User: The target is a Flavobacterium DUF6881 domain-containing protein: MKYYKINWTHEFIEEPFLVFIEINENGFEEKKIEFYKDSVIKIASNDFERETFLNPDKFYIEDYNYQSYKERISAVEISKIYFNMEWEKAIHMQCTNMPL

The starting nanobody, numbered sequentially, is: QVQLVESGGRLVQTGGSLRLSCAASGDNFRKTVLGWFRQAPGKEREFVAAISRSGRVTYYADSVAGRFTISRDNAKNTVALQMNSLKPEDTAIYYCAASRIYLFIGPYRYWGQGTQVTVSS

Computed backbone of the complex, before any changes:
């Protein structure tokens, strides 16, 4: 398992600016946390895709290295501990994730 | 894998309207950003319009803003470009594209074959 923090700088309405992902040994997303403006958070996993979805394509870190006048995206590898702390916080903030 | 097939390109007169359609195959249609690009003879391919995964956010190149409308229909797995007030400068091959990640303007992974739009004086 590998873990990434993705920063996406843009001015589009209703698009995430910060994303955390868990990537399995085959290179596919297994967990995702998307942070939106106005403190909106959306999550996805193999067991839960309601307001957002796991990317069905393989993860390539080189796709997360782009800059233009309107948007910039980058990704950095993070620790499992850091990801799990963010994941646990996001799960507890989701009233729709029954039961606790 | 996403496969994209454009249709609807033809000859139209200046001031006319045209609707392009792009059929997408595969289950991933609603999970990606979709866009339209164009390439005039002897010019680089340029961004025209993009639409978010939800269909609620759109972005247009300045040259087409107010004249073109991108839309998507997840039930039909299609994305469309409604082109109004066409000008000779809009003459190009138009390409449907699907993003690999979130980017609206950035590199797109999947491309259609293109459809020719010609706007006569």
């Amino acid at each position: 398992m590998k873990y990434y923090k993705i920063n996406w700088t843009h001015e589009f309405i209703e698009e995430p600016f910060l994303v955390f992902i868990e990537i399995n040994e085959n290179g596919f997303e297994e967990k995702k946390i998307e942070f939106y403006k106005d403190s909106v958070i959306k999550i996805a996993s193999n067991d839960f895709e309601r307001e957002t979805f796991l990317n069905p394509d393989k993860f390539y870190i080189e796709d997360y290295n782009y800059q233009s006048y309107k948007e910039r995206i980058s990704a950095v590898e993070i620790s499992k501990i850091y990801f799990n702390m963010e994941w646990e916080k996001a799960i507890h903030m989701q009233c729709t994730n029954m039961p606790l | 894998q996403v496969q994209l097939v454009e249709s609807g390109g033809r000859l139209v007169q200046t001031g006319g309207s045209l609707r392009l359609s792009c059929a997408a195959s595969g289950d991933n249609f609603r999970k990606t950003v979709l866009g339209w690009f164009r390439q005039a003879p002897g010019k680089e391919r340029e961004f025209v319009a993009a639409i978010s995964r939800s269909g609620r956010v759109t972005y247009y190149a300045d040259s087409v803003a107010g004249r073109f409308t991108i839309s998507r229909d997840n039930a039909k797995n299609t994305v469309a470009l409604q082109m109004n007030s066409l000008k000779p400068e809009d003459t190009a091959i138009y390409y449907c594209a699907a993003s690999r990640i979130y980017l609206f303007i950035g590199p797109y992974r999947y491309w259609g074959q293109g459809t020719q739009v010609t706007v006569s004086s």

Reply: Every structure and binding effect here is a computational prediction, not a measurement.

User: Do the binder's CDR3 mutations Tyr102→Arg, Phe104→Leu and Ile105→Glu weaken or strengthen binding?

Reply: They weaken predicted binding, so the starting design remains the incumbent. Arg102 forms salt bridges with target Glu15 and Glu34 but loses tyrosine's contacts with Val19 and Lys32. Leu104 lets go of target Trp8, and Glu105 of Lys70. No single mutation can be blamed.

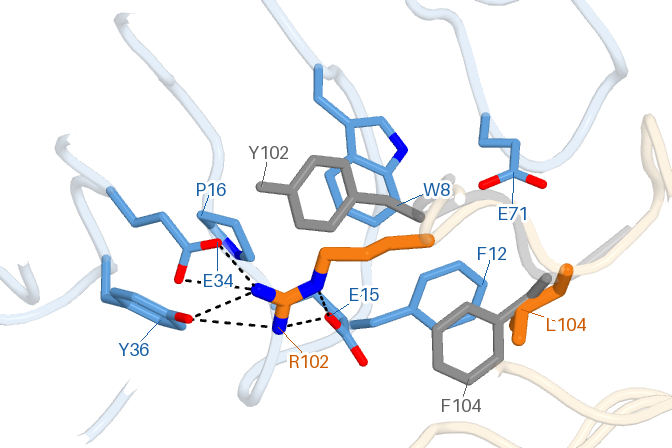
Tyr102→Arg and Phe104→Leu near target Trp8, Phe12 and Glu34, with old side chains gray, new ones orange and target residues blue. Throughout, dashed lines are the polar contacts of just the one model drawn; the text goes by what most predictions agree on, which may be fewer bonds.

User: I'm curious whether Arg56→Gly and Val57→Thr in CDR2, plus Phe104→Ile, bind the target more firmly.

Reply: Yes, more firmly in the model, making this the incumbent. Thr57 keeps valine's contact with target Phe12, while its hydroxyl adds a hydrogen bond to Glu15, which binder Ser52 now also engages. Ile104 still meets target Trp8 and Phe12, and position 56 only grazes Glu14 either way. The new bonds may help, but credit is shared.

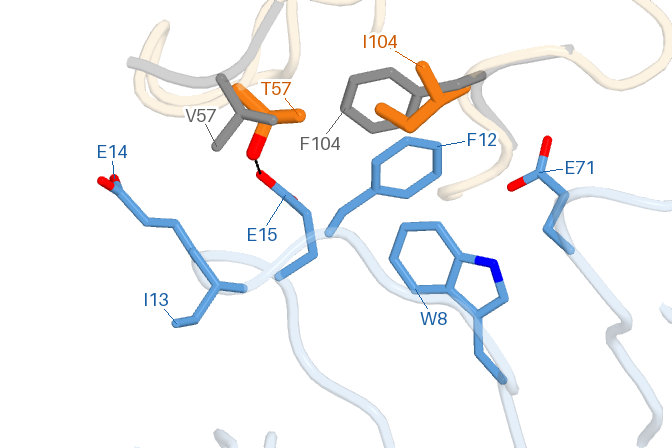
Phe104→Ile and Val57→Thr beside target Trp8, Phe12 and Glu15.

User: Is Tyr102→Arg alone a downgrade?

Reply: Yes, a predicted downgrade. Tyrosine rests against target Trp8, Pro16 and Val19 and hydrogen-bonds to Lys32 and Glu34. Arginine pairs with Glu15 and Glu34 but abandons Val19 and Lys32, suggesting that charge cannot replace the ring's fit.

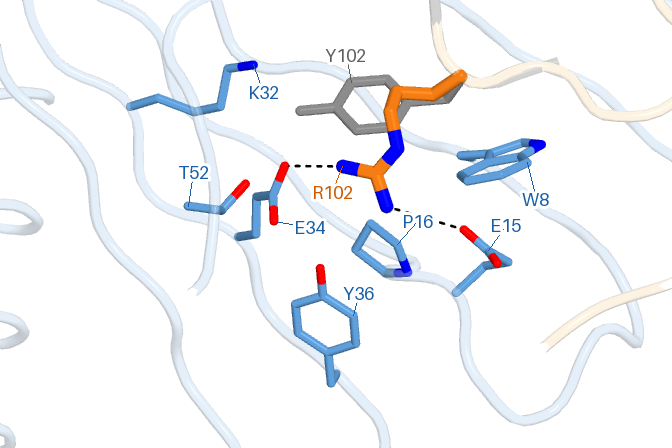
Tyr102→Arg among target Trp8, Glu15, Lys32 and Glu34.

User: Do Tyr59→Trp in CDR2 and Ile104→Trp weaken or strengthen binding?

Reply: They weaken it, as modelled. Trp59 retains target Phe12 but loses Lys70, while Trp104 leaves Trp8, Phe12 and its backbone bond to Glu71 for Tyr66. Tryptophan may be too bulky for isoleucine's spot.

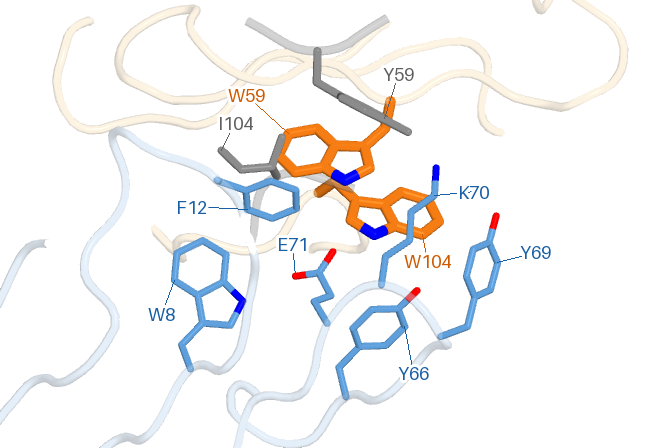
Ile104→Trp and Tyr59→Trp near target Trp8, Phe12 and Tyr66.

User: Do Asn28→Ser in CDR1 and Leu103→Phe in CDR3 give a firmer hold?

Reply: No, a looser one is expected. The shorter Ser28 hardly reaches target Pro56. Phe103 keeps leucine's partners, target Tyr66, Glu71 and Ile73, and adds Asp63, so the contacts don't clearly explain the loss.

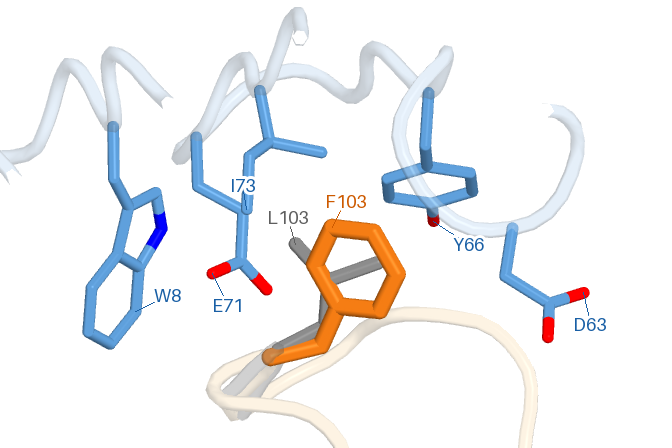
Leu103→Phe beside target Asp63, Tyr66, Glu71 and Ile73.

User: Would Tyr102→Ser be a step down?

Reply: Yes, a large predicted one. Serine only brushes target Trp8 and Glu15, losing tyrosine's packing and hydrogen bonds. Its hydroxyl apparently needs a ring to carry it to Lys32 and Glu34.

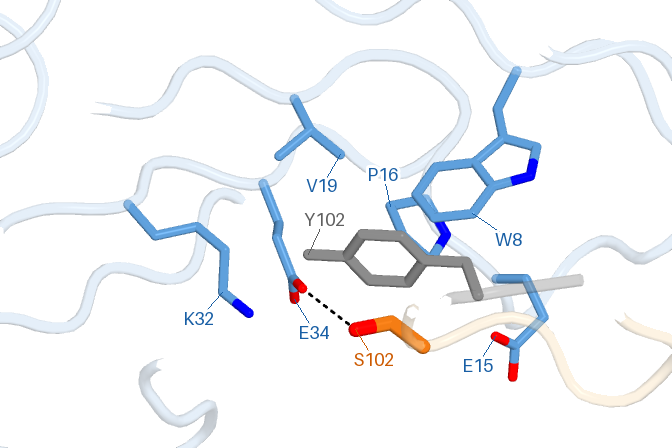
Tyr102→Ser near target Trp8, Pro16, Lys32 and Glu34.

User: Do Ile104→His and Gly106→Tyr in CDR3 weaken or strengthen the interaction?

Reply: They weaken the computed interaction. His104 keeps target Trp8 but loses Phe12, and Tyr106 meets Tyr66. Both positions lose their backbone hydrogen bonds to target Glu71, suggesting a displaced loop.

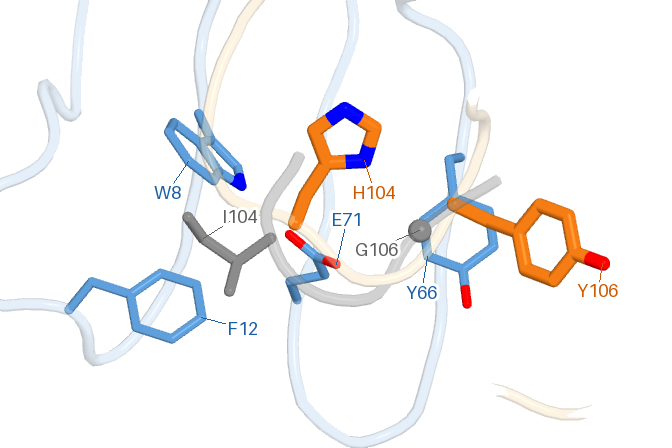
Ile104→His and Gly106→Tyr around target Trp8, Tyr66 and Glu71.

User: Does Thr57→Arg leave the target more firmly bound?

Reply: No, far less firmly by prediction. Arginine gains a salt bridge with target Glu14 but surrenders threonine's packing against Phe12 and hydrogen bond to Glu15. A compact side chain seems to suit this loop better.

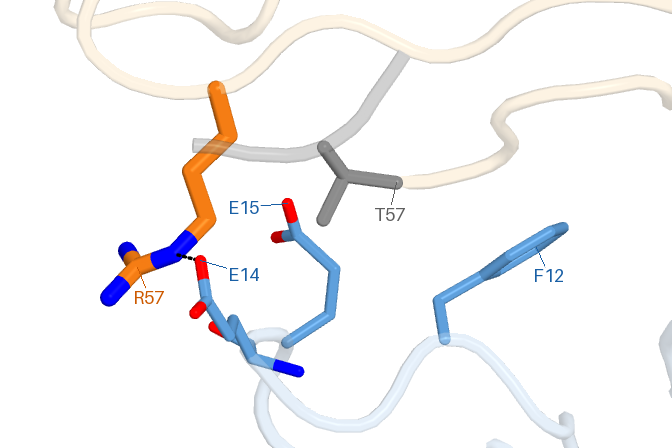
Thr57→Arg beside target Phe12, Glu14 and Glu15.

User: Should Ile104→Leu count as a downgrade?

Reply: No, it is a predicted upgrade and the new incumbent. Leucine keeps target Phe12 and the backbone bond to Glu71, while binder Leu103 takes over the Trp8 contact. The different branching may seat the loop better, though the contacts alone don't establish why.

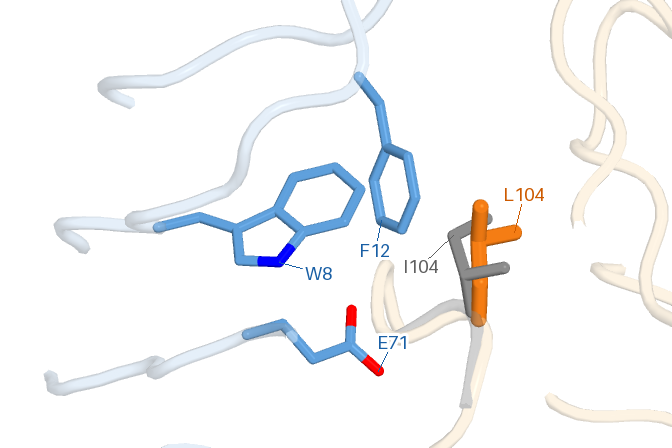
Ile104→Leu near target Trp8, Phe12 and Glu71.

User: Do Arg30→Leu in CDR1, Tyr59→Asp and Leu104→Arg weaken or strengthen binding?

Reply: They greatly weaken modelled binding. Asp59 and Arg104 form salt bridges with target Lys70 and Glu15 respectively, but Leu30 loses Phe53, and binder Ser52 and Thr57 lose their bonds to Glu15. Arg104 may be competing for that acid.

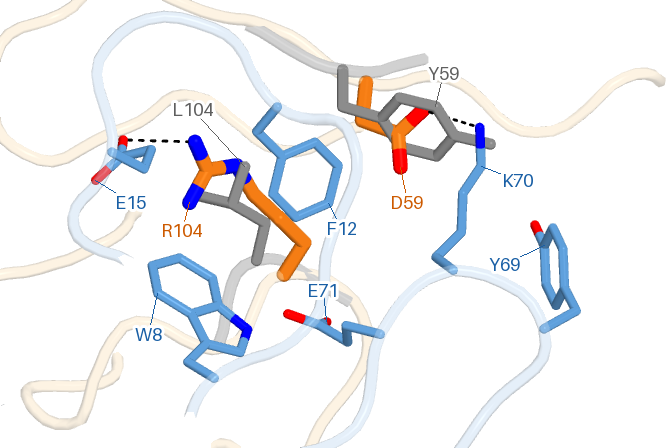
Leu104→Arg and Tyr59→Asp near target Phe12, Glu15 and Lys70.

User: I wonder whether Leu103→Lys holds more firmly than the incumbent.

Reply: No, less firmly in the prediction. Leucine nestles against target Trp8, Tyr66, Glu71 and Ile73, whereas lysine makes only glancing contact. This largely hydrophobic patch probably suits a charge poorly, despite Glu71.

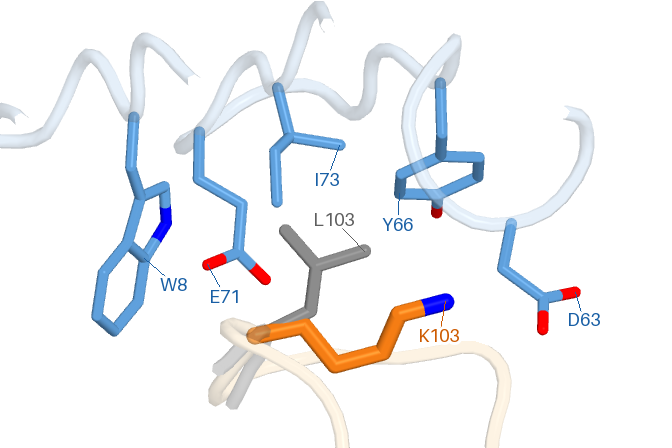
Leu103→Lys among target Trp8, Tyr66, Glu71 and Ile73.

User: Is Gly56→Arg with Arg100→Tyr in CDR3 a downgrade?

Reply: No, a computed upgrade that becomes the incumbent. The restored Arg56 now forms a salt bridge with target Glu14, despite nearby Lys42's like charge. Tyr100 gives up arginine's salt bridge with target Asp57 and backbone bond to Asn55, but lies along Asn55, Pro56 and Asp57. Either mutation could supply the gain.

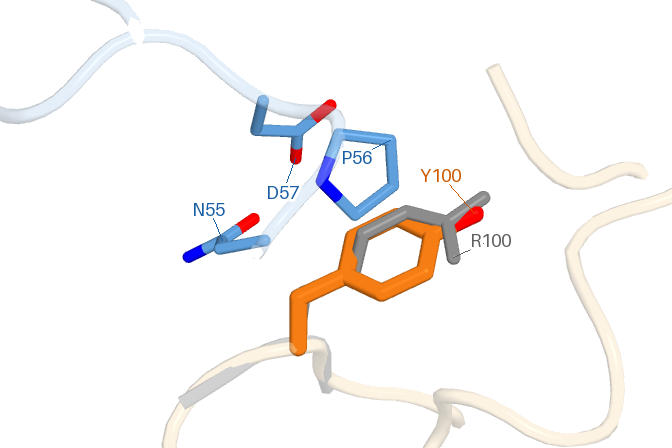
Arg100→Tyr against target Asn55, Pro56 and Asp57.

User: Do Tyr102→Lys, Leu103→Ile and Arg109→Lys, all in CDR3, weaken or strengthen binding?

Reply: They sharply weaken predicted binding. Ile103 keeps leucine's partners, and position 109 shifts its salt bridge from target Asp63 to Asp57. Lys102 pairs with target Glu34 but loses Val19 and Lys32, as arginine does, making it a plausible but unproven culprit.

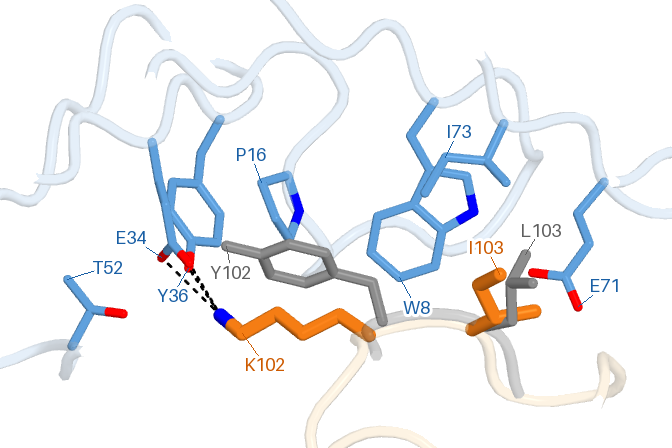
Tyr102→Lys and Leu103→Ile near target Trp8, Glu34 and Ile73.

User: Might Tyr102→Asn and Leu103→Pro bind more firmly?

Reply: No, less firmly as modelled. Asn102 retains only target Trp8 and Pro103 only Ile73, while binder Gly106 loses its backbone bond to Glu71. Both replacements are probably too short, and proline may also constrain the loop.

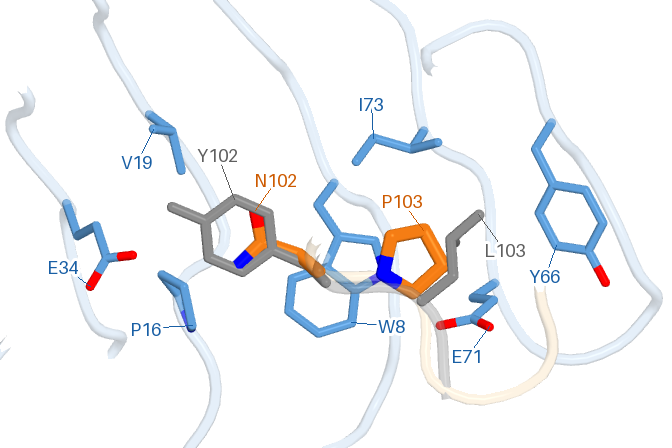
Tyr102→Asn and Leu103→Pro near target Trp8, Tyr66 and Ile73.

User: Do Tyr100→Val and Leu104→Ser amount to a downgrade?

Reply: Yes, a large one is predicted. Val100 touches the same target residues as tyrosine, though with a smaller side chain. Ser104 hydrogen-bonds to target Glu71 but leaves Phe12, and binder Ser52 and Thr57 release their bonds to Glu15. Lost hydrophobic coverage may contribute.

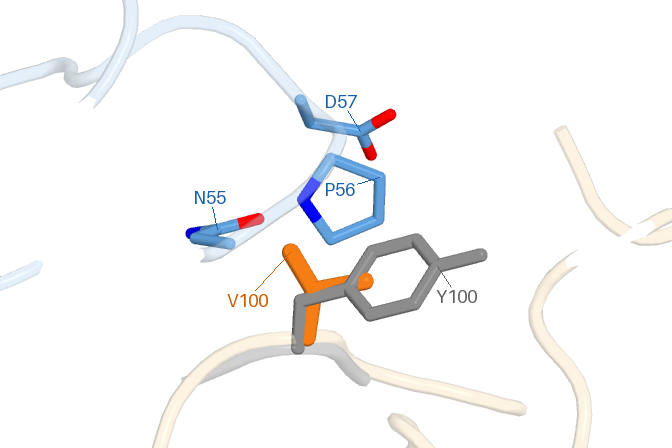
Tyr100→Val beside target Asn55, Pro56 and Asp57.

User: Do Arg53→Val and Tyr59→Pro in CDR2 weaken or strengthen binding?

Reply: Neither; predicted binding is about steady, and the incumbent stays. Val53 loses bonds to target Glu34 and Thr52, but escapes Lys32's like charge and meets Phe53. Pro59 keeps target Phe12 while losing Tyr69 and Lys70. Gains and losses may cancel.

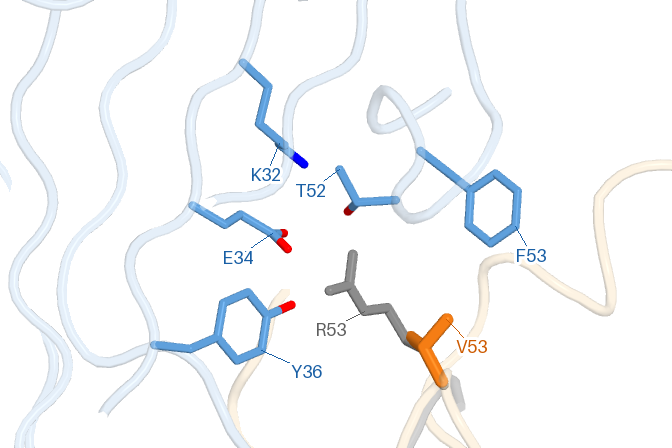
Arg53→Val near target Lys32, Glu34 and Phe53.

User: Do Tyr59→Phe, Tyr102→Phe and Leu104→Met tighten the hold?

Reply: No, they loosen it in the model. Met104 keeps target Phe12 and adds Trp8. Without hydroxyls, however, Phe59 cannot hydrogen-bond to target Tyr69, nor Phe102 to Lys32 and Glu34, which may outweigh the added packing.

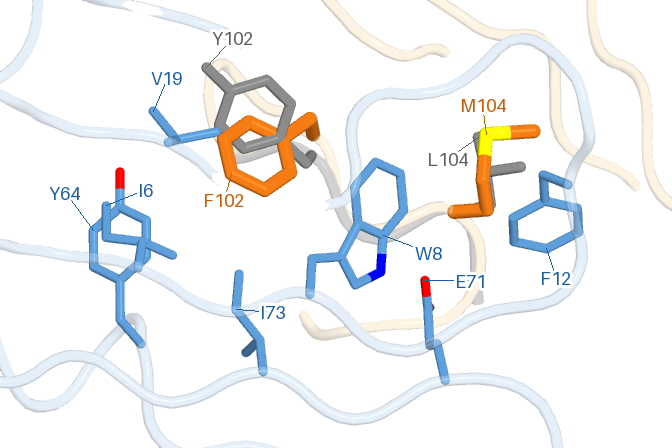
Tyr102→Phe and Leu104→Met near target Trp8, Phe12 and Val19.

User: Is Lys31→Asn in CDR1 a downgrade?

Reply: Yes, a predicted downgrade. Asparagine keeps target Phe53 and hydrogen-bonds to Leu54's backbone, but loses Pro56 and the salt bridge with Glu49. Lysine's length and charge both seem useful here.

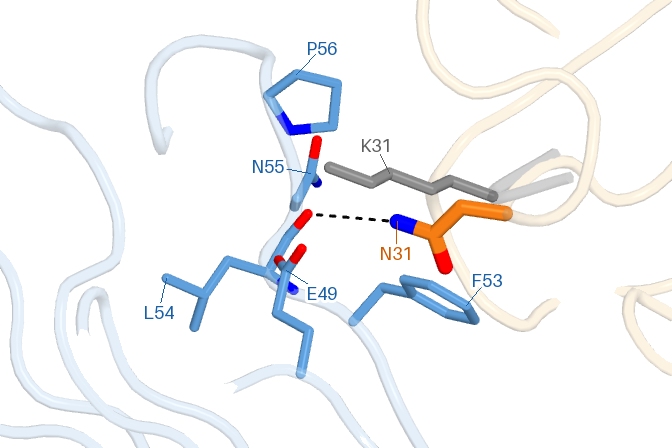
Lys31→Asn beside target Glu49, Phe53, Leu54 and Pro56.

User: Which design is best overall?

Reply: The incumbent differing from the start by Val57→Thr, Arg100→Tyr and Phe104→Leu, which is predicted to bind far better, with a confidently modelled interface: QVQLVESGGRLVQTGGSLRLSCAASGDNFRKTVLGWFRQAPGKEREFVAAISRSGRTTYYADSVAGRFTISRDNAKNTVALQMNSLKPEDTAIYYCAASYIYLLIGPYRYWGQGTQVTVSS

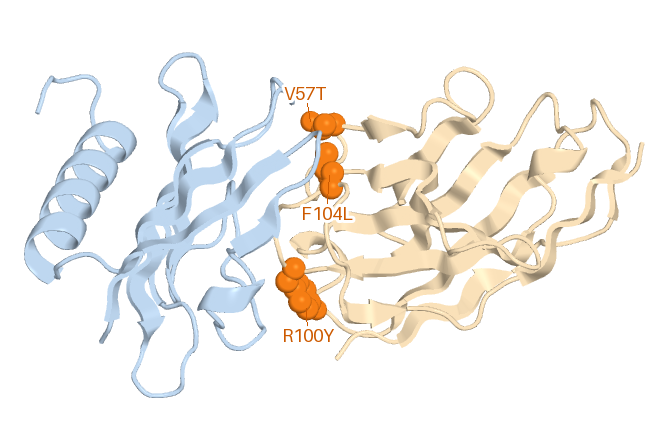
The final complex, with the target pale blue, the binder pale orange and side chains differing from the start as orange spheres.

User: What does this target want from a binder?

Reply: The predictions favor a close-fitting CDR3. Binder position 102 prefers tyrosine, with its ring against target Trp8, Pro16 and Val19 and its hydroxyl toward Lys32 and Glu34. Leucine suits 103, against target Tyr66 and Ile73, and 104, against Phe12, while the backbone of 104 through 106 bonds to Glu71.

Around that core, they favor binder Thr57 at target Phe12 and Glu15, and Lys31 at Glu49. Binder Tyr100 and Arg56 are supported only as a pair, while 53 and 59 tolerate at least one joint change.

They disfavor small residues at 102, tryptophan or polar residues at 104 in the combinations tried, and positive charges at 57, 102 and 103. Even beside the target's acids, a new salt bridge seems a poor trade for existing packing and hydrogen bonds.